Researcher: The target is ribosomal protein L14 from Chattonellaceae: MIQAQTLVNIADNSGSKLGRCIRVGQGYQNRWSSCGELILISVQKLRKKRKFKPKVQKGEVVRGVVLRTKAKFRRKNSNFVQFHENAIALVNAQLRPLGTRVLGPVTRELRNTKFMKVASLSGGFV

The starting antibody Fv, with each chain numbered sequentially, is: VH: QVQLQQSGPELVKPGASVKMSCKASGYTFTYYEIGWVKQRTGQGLEWIGEILPYNGQTYYNEKFKDKATLTADKSSNTAYMQLSSLTSEDSAVYFCARGDLLEPSGKVYWGQGTTVTVSS VL: DIELTQSPASLSASVGETVTITCRASGNIDGYLAWYQQKQGKSPQLLVYKASNLADGVPSRFSGSGSGTQYSLKINSLQPEDFGSYYCQHQYPGEPRTFGGGTKLEIK

The two are predicted to dock like this:
Amino acid sequence: MIQAQTLVNIADNSGSKLGRCIRVGQGYQNRWSSCGELILISVQKLRKKRKFKPKVQKGEVVRGVVLRTKAKFRRKNSNFVQFHENAIALVNAQLRPLGTRVLGPVTRELRNTKFMKVASLSGGFV
Amino acid sequence: QVQLQQSGPELVKPGASVKMSCKASGYTFTYYEIGWVKQRTGQGLEWIGEILPYNGQTYYNEKFKDKATLTADKSSNTAYMQLSSLTSEDSAVYFCARGDLLEPSGKVYWGQGTTVTVSS
Amino acid sequence: DIELTQSPASLSASVGETVTITCRASGNIDGYLAWYQQKQGKSPQLLVYKASNLADGVPSRFSGSGSGTQYSLKINSLQPEDFGSYYCQHQYPGEPRTFGGGTKLEIK
Repeated sequence: MIQAQTLVNIADNSGSKLGRCIRVGQGYQNRWSSCGELILISVQKLRKKRKFKPKVQKGEVVRGVVLRTKAKFRRKNSNFVQFHENAIALVNAQLRPLGTRVLGPVTRELRNTKFMKVASLSGGFV
Repeated sequence: QVQLQQSGPELVKPGASVKMSCKASGYTFTYYEIGWVKQRTGQGLEWIGEILPYNGQTYYNEKFKDKATLTADKSSNTAYMQLSSLTSEDSAVYFCARGDLLEPSGKVYWGQGTTVTVSS
Repeated sequence: DIELTQSPASLSASVGETVTITCRASGNIDGYLAWYQQKQGKSPQLLVYKASNLADGVPSRFSGSGSGTQYSLKINSLQPEDFGSYYCQHQYPGEPRTFGGGTKLEIK
């Protein structure tokens, strides 16, 4: 599970590479509670090679949507989903993605949430 | 238990500045924004702005951006608001409150208020 | 900035009556509306968050509703302790968290 002080990869093309979780949200309570949740992060590293100006500065506090977690979670059909990384995509105050692409897969559960726009920028679903 | 303890009343002259404090306890100070609210006697509530103590990031109501300055001291778990160039319009009770940047919740915590009186 | 227009500005009602206070936003706030009660000389107290959720310890005679730009607070079967001032506040992400002008509720 992602918690305060957890380092997370920023898996979008917003110009950021790594963030530190400040805190997680309240209110989501099912088995996939880590994926599809909104967290608050501080940008720790920017990407070295960028086509465009970064959308946020190092040290800036921004919202992110959890795309993938190292923690295992159970689906309704009793299958488990687990990733090798903790990854997020950055969103603005209106919960819109800051980048135009999401790197790597996201869970199918994200499609039917308020983060469908973020999910649509991914390369695939698992 | 979450508590916000505000500094005592201030009697100040026009043109001066005042700095009030809001000391937080019972939670991780750096994780939640502190908002500030003004209330003149017999009047409604006005949102001044907020600060996130983690990095000092602020967001102001445009009406107050030239009047109020928000700061935070992580080592003392204390948020501060300074009001400059005081006039009689600044006489009010000022509240601090702990909000939530991620999602509104049923738990909002208020300080007891600091009364500022500007007298000629 | 999103402005909140609260009505009525003042209201008199008898114990046992049902009253409704309205709050209209100048732009869509997508249910990010809170209701506060404030007694004379006290800090505001949260009644409702996210338009319709009661805060802990708030009696069930209070209810919030609305969406988009139109919201209301309903108080069923008024009690003597319900007099005071009521404020709506929006918490729409990325906007200043402005308050409505307030409603003073006086019990006859």

Modeller: Nothing here is measured; all structures and effects on binding are a model's predictions.

Researcher: What happens in the first round, with heavy-chain V108P and light-chain Y92W and G94S?

Modeller: Predicted affinity is higher, so this becomes the parent. In CDR-L3, Y92 only grazes target Q94, whereas the larger tryptophan rests against it. Light-chain S94 keeps glycine's faint contact with target A93, heavy-chain position 108 makes no lasting contact either way, and heavy-chain Y31 loses target A4. The broader ring may help, but its effect isn't isolated.

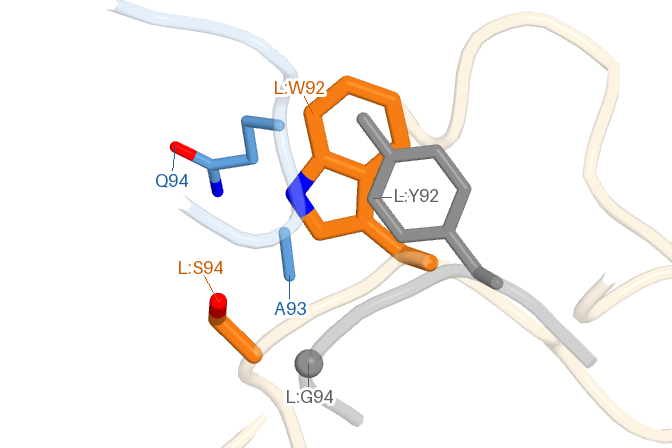
Light-chain Y92W and G94S beside target A93 and Q94, with old side chains gray, new ones orange and target residues blue. Each close-up shows one of several predicted models, with close polar atoms joined by dashes; some don't hold up in repeat predictions, and the text doesn't count them.

Researcher: And heavy-chain T30K?

Modeller: It comes out ahead in the prediction and is carried forward. Neither threonine nor lysine at this CDR-H1 position holds onto the target, and neighbouring Y31 loses contact with target I22. The contacts don't explain the gain.

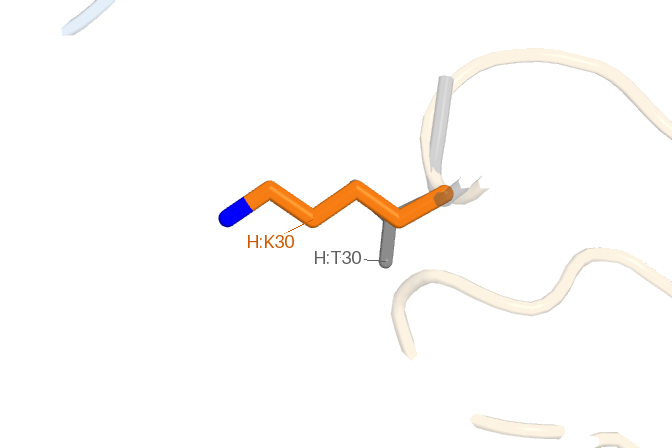
Heavy-chain T30K, with no target residue near enough to draw.

Researcher: What about heavy-chain Y31D and G106S with light-chain P93S?

Modeller: The trio is predicted to stabilize the complex and joins the parent. Heavy-chain D31 keeps tyrosine's packing and backbone hydrogen bond with target R23, and adds contact with I22. Light-chain S93 sits against target A93 as proline did, while heavy-chain position 106 stays unengaged. Elsewhere, light-chain D30 gains a salt bridge to target R96. An acid near R23 plausibly suits its positive charge, though the credit can't be divided.

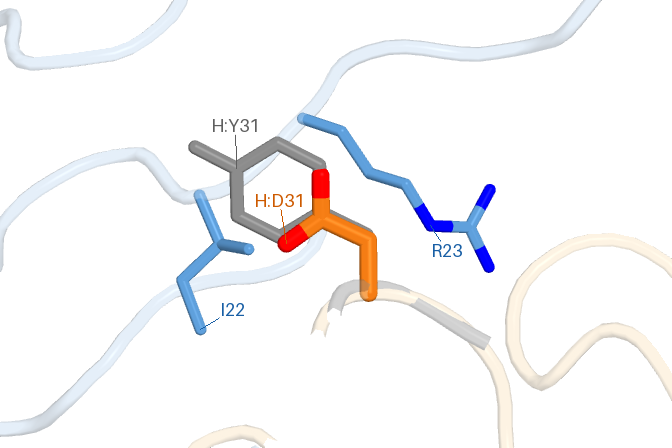
Heavy-chain Y31D beside target I22 and R23.

Researcher: How do heavy-chain N55I and L102I fare with light-chain Y32T?

Modeller: They come out far behind in the prediction and are dropped. No reliable binding arrangement emerges, so I can only describe the parent's contacts. Heavy-chain N55 hydrogen-bonds to the backbone of target G59, which isoleucine's side chain cannot do. Heavy-chain L102, in CDR-H3, nestles among target R23, V24, L38, I39 and L40, where branching nearer the backbone might fit poorly. Light-chain Y32 lies against target Q94, and threonine has less reach.

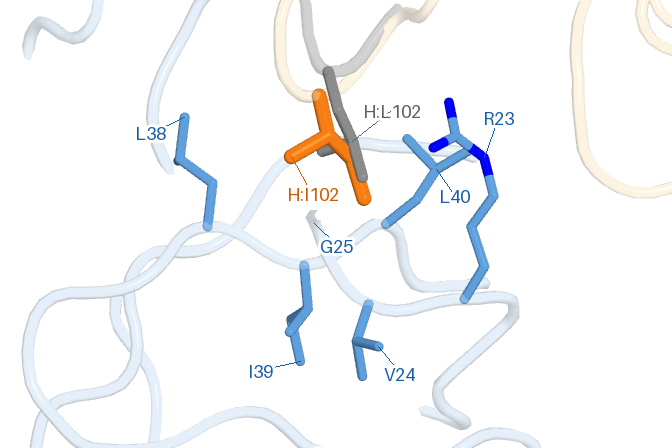
Heavy-chain L102I among target R23, V24, G25, L38, I39 and L40.

Researcher: Suppose L102I comes with D31E and Y54D, all heavy-chain?

Modeller: Predicted affinity is much lower, and the parent stays. The antibody's placement is uncertain. D31E lengthens the acid beside target I22 and R23, while Y54D puts a small charged group where a CDR-H2 ring covers target I22, S42 and V61. L102I now features in two setbacks, but never alone.

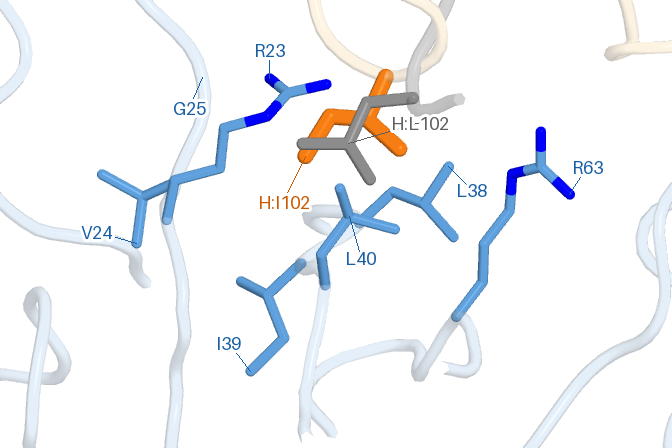
Heavy-chain L102I with target R23, V24, G25, L38, I39, L40 and R63.

Researcher: What does heavy-chain Y54L do by itself?

Modeller: It is predicted to destabilize the complex greatly, so tyrosine stays. Leucine still touches target I22 but loses S42 and V61. As this is the only change, I infer that hydrophobicity is not enough here: the site seems to favor tyrosine's broad, flat reach across all three residues.

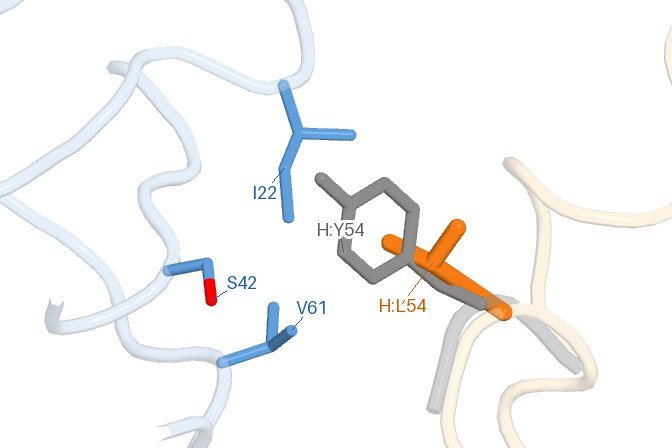
Heavy-chain Y54L beside target I22, S42 and V61.

Researcher: Take heavy-chain Q57H and L101T, plus light-chain D30Y.

Modeller: That set falls far behind the parent in the prediction and is discarded. Its contacts can't be trusted. In the parent, heavy-chain Q57 lies against target V61 and hydrogen-bonds to its backbone, a geometry histidine may not match. Heavy-chain L101 rests on target L40 and R63, with a backbone hydrogen bond to R63; threonine offers less nonpolar surface. D30Y removes the charge that pairs with target R96.

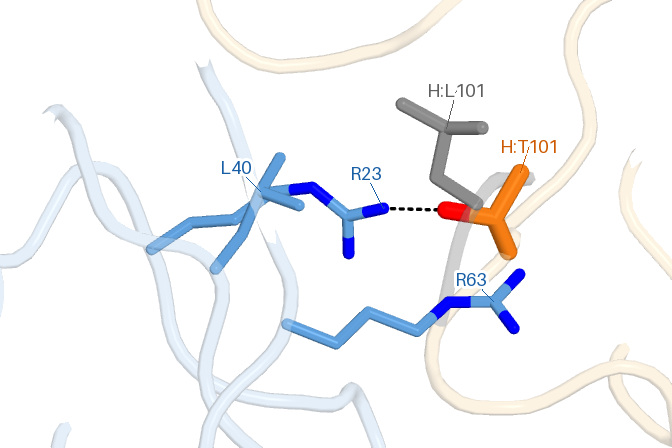
Heavy-chain L101T near target R23, L40 and R63.

Researcher: And heavy-chain L52K and Y54F with light-chain Y32R?

Modeller: Predicted affinity is far lower, so none is kept. The model finds no dependable placement. L52K puts a charge where leucine meets nonpolar target V61, and Y32R adds another where tyrosine meets target Q94. Both could be unwelcome on an arginine-rich surface. Y54F removes only a hydroxyl, but this combination can't tell us whether that matters.

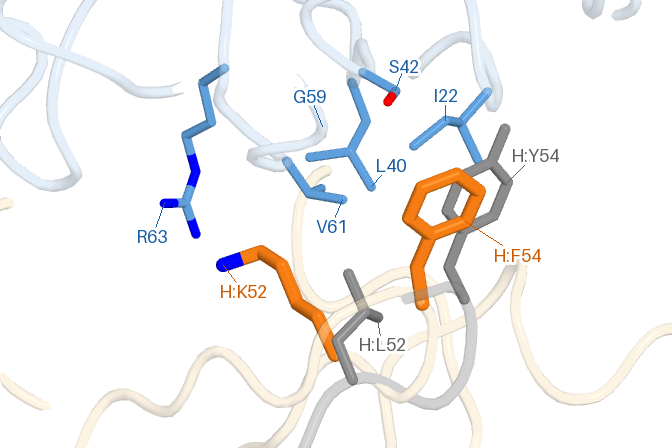
Heavy-chain Y54F and L52K near target I22, L40, S42, G59, V61 and R63.

Researcher: What comes of light-chain D30N, S93F and E95Q?

Modeller: Together they are predicted to stabilize the complex, giving a new parent. Where serine met only target A93, phenylalanine lies against target L38, R63 and L95, and adds a backbone hydrogen bond to R63. Heavy-chain L102 also gains target G25. Meanwhile, light-chain N30 gives up the salt bridge to target R96, light-chain Y32 loses target Q94, and light-chain position 95 remains unengaged. A ring against two leucines and an arginine's stem is the likeliest benefit, though it isn't isolated.

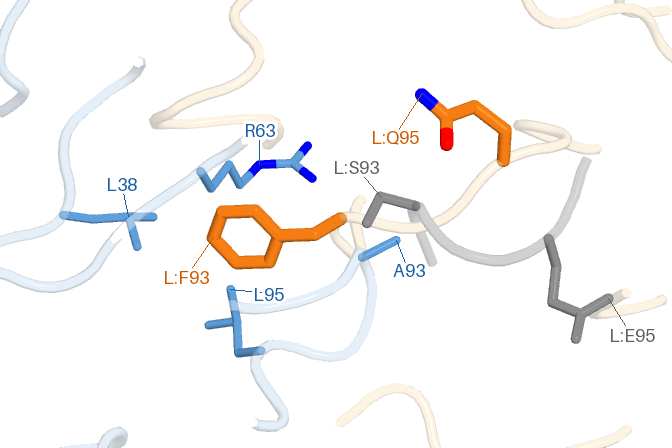
Light-chain S93F and E95Q near target L38, R63, A93 and L95, with the old binder overlaid on the new pose.

Researcher: How about heavy-chain Y32N and L101I with light-chain F93L?

Modeller: The prediction puts them far behind, and the parent stands. Heavy-chain N32 only brushes target R23, which tyrosine leaned against. Light-chain L93 keeps target R63 and L95 but trades L38 for A93. Heavy-chain I101 preserves leucine's contacts. Heavy-chain E33 gains a salt bridge to target R23, so losing the two rings may cost more than that charge pair returns.

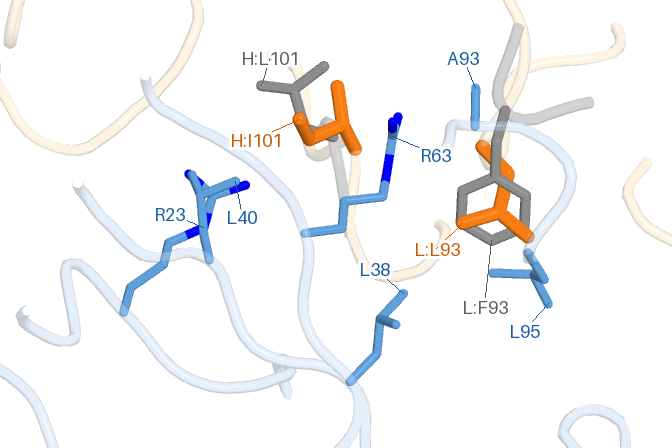
Light-chain F93L and heavy-chain L101I near target R23, L38, L40, R63, A93 and L95.

Researcher: What if heavy-chain D31Y and light-chain W92Y and F93P restore the starting residues there?

Modeller: Predicted affinity is much lower, so they aren't retained. Heavy-chain Y31 keeps aspartate's contacts and adds packing against target R23. Light-chain Y92 hydrogen-bonds to target Q94, as the parent's tryptophan now does, but misses L95. Proline exchanges phenylalanine's three partners and hydrogen bond for target A93 alone. Heavy-chain L101 also stops packing against target R63, and L102 loses G25. The thinner CDR-L3 contact is a plausible cause.

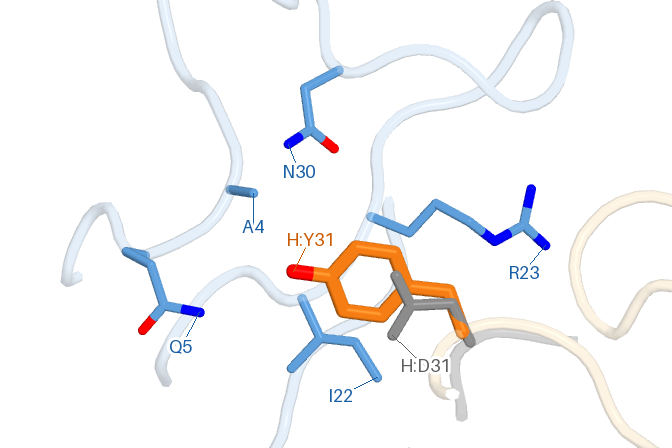
Heavy-chain D31Y near target A4, Q5, I22, R23 and N30.

Researcher: Consider heavy-chain Y27S, Y32W and Y54R.

Modeller: These are predicted to destabilize the complex severely and are set aside. No convincing arrangement appears. Y27 has no persistent target contact, though it might support CDR-H1. Tryptophan may crowd target R23, where Y32 rests, and Y54R replaces the ring over target I22, S42 and V61 with a flexible positive side chain. Any could contribute.

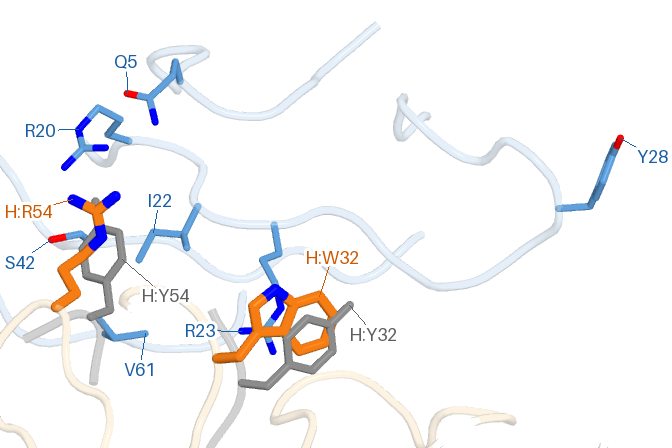
Heavy-chain Y54R and Y32W near target Q5, R20, I22, R23, Y28, S42 and V61.

Researcher: And heavy-chain T28Y and L102W with light-chain S94Q?

Modeller: This design trails the parent by a wide margin in the prediction and goes no further. Its position on the target is unresolved. Heavy-chain L102 already fits closely among target R23 to G25 and L38 to L40, so tryptophan may be too bulky. Light-chain S94 hydrogen-bonds to target Q94 in the parent, and a longer glutamine could overshoot. Heavy-chain T28 has no regular contact to lose.

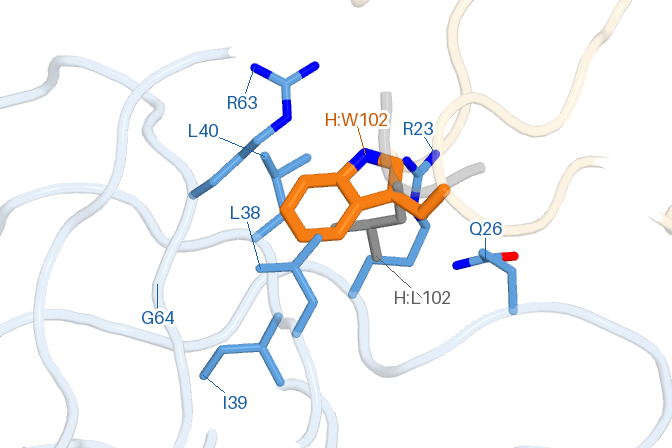
Heavy-chain L102W among target R23, Q26, L38, I39, L40, R63 and G64.

Researcher: What about heavy-chain D31L and Y32D with light-chain F93K?

Modeller: Predicted affinity drops steeply, leaving the parent in place. Without a trustworthy structure, the reasons are tentative. D31L removes an acid near target R23, and Y32D supplies one at the cost of the ring against that arginine. F93K brings positive charge toward target R63 and the nonpolar L38 and L95, probably a poor match.

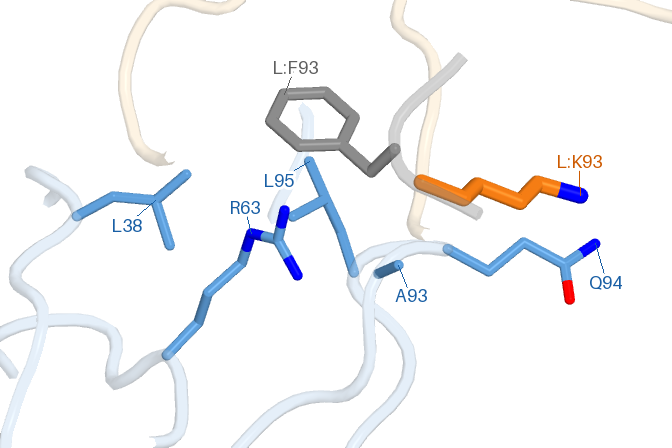
Light-chain F93K near target L38, R63, A93, Q94 and L95.

Researcher: And light-chain W92Y, F93P and S94A?

Modeller: They come out far behind in the prediction and aren't adopted. Light-chain Y92 touches target Q94 but loses tryptophan's hydrogen bond and contact with L95. Proline meets target A93 and Q94 instead of L38, R63 and L95. Alanine loses serine's hydrogen bond to target Q94 and only skims A93. A like-charge approach between light-chain R97 and target R63 disappears, apparently without compensating. W92Y and F93P have now fared badly together twice, suggesting that at least one of the parent's rings matters.

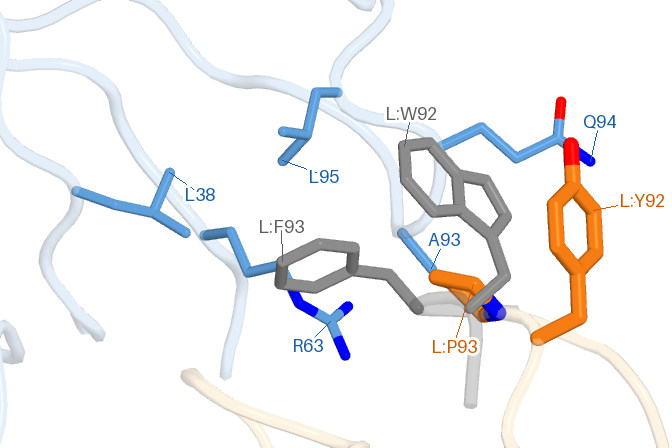
Light-chain F93P and W92Y near target L38, R63, A93, Q94 and L95.

Researcher: Which design is best overall?

Modeller: The one from round nine, with predicted affinity far higher than the start and a moderately confident interface. It carries heavy-chain T30K, Y31D, G106S and V108P, and light-chain D30N, Y92W, P93F, G94S and E95Q: VH: QVQLQQSGPELVKPGASVKMSCKASGYTFKDYEIGWVKQRTGQGLEWIGEILPYNGQTYYNEKFKDKATLTADKSSNTAYMQLSSLTSEDSAVYFCARGDLLEPSSKPYWGQGTTVTVSS VL: DIELTQSPASLSASVGETVTITCRASGNINGYLAWYQQKQGKSPQLLVYKASNLADGVPSRFSGSGSGTQYSLKINSLQPEDFGSYYCQHQWFSQPRTFGGGTKLEIK

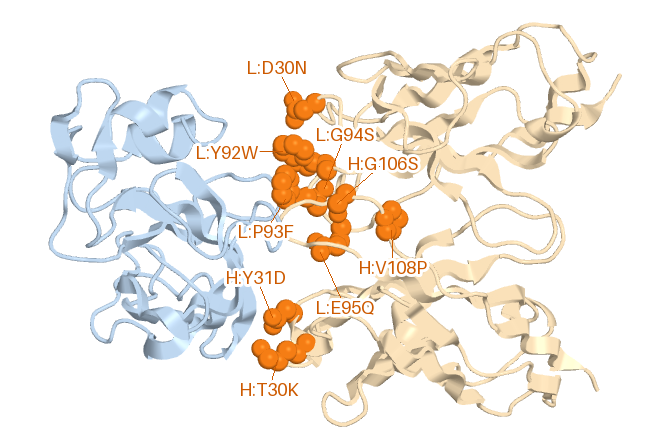
The final complex, with the target pale blue, the binder pale orange and side chains that differ from the start as orange spheres.

Researcher: So what does this target want from a binder?

Modeller: The predictions favor well-fitted rings and leucines across its strands, supported by hydrogen bonds. On the heavy chain, that means tyrosine at 54 over target I22, S42 and V61, and leucines at 52, 101 and 102 against target V61, R63 and L38 to L40. Heavy-chain N55 and Q57 supply amides for the backbone of target G59 and V61. Around target R23, the favored design has heavy-chain D31, the ring of Y32 and a salt bridge from D100. On the light chain, the predictions favor W92 and F93 covering target L38, R63 and L95, with a small polar S94 bonding to target Q94.

They argue against shrinking those rings, reshaping heavy-chain L102 or placing charges on the nonpolar patches. Of those warnings, only the one against heavy-chain Y54L rests on a single change; the rest are inferred from combinations.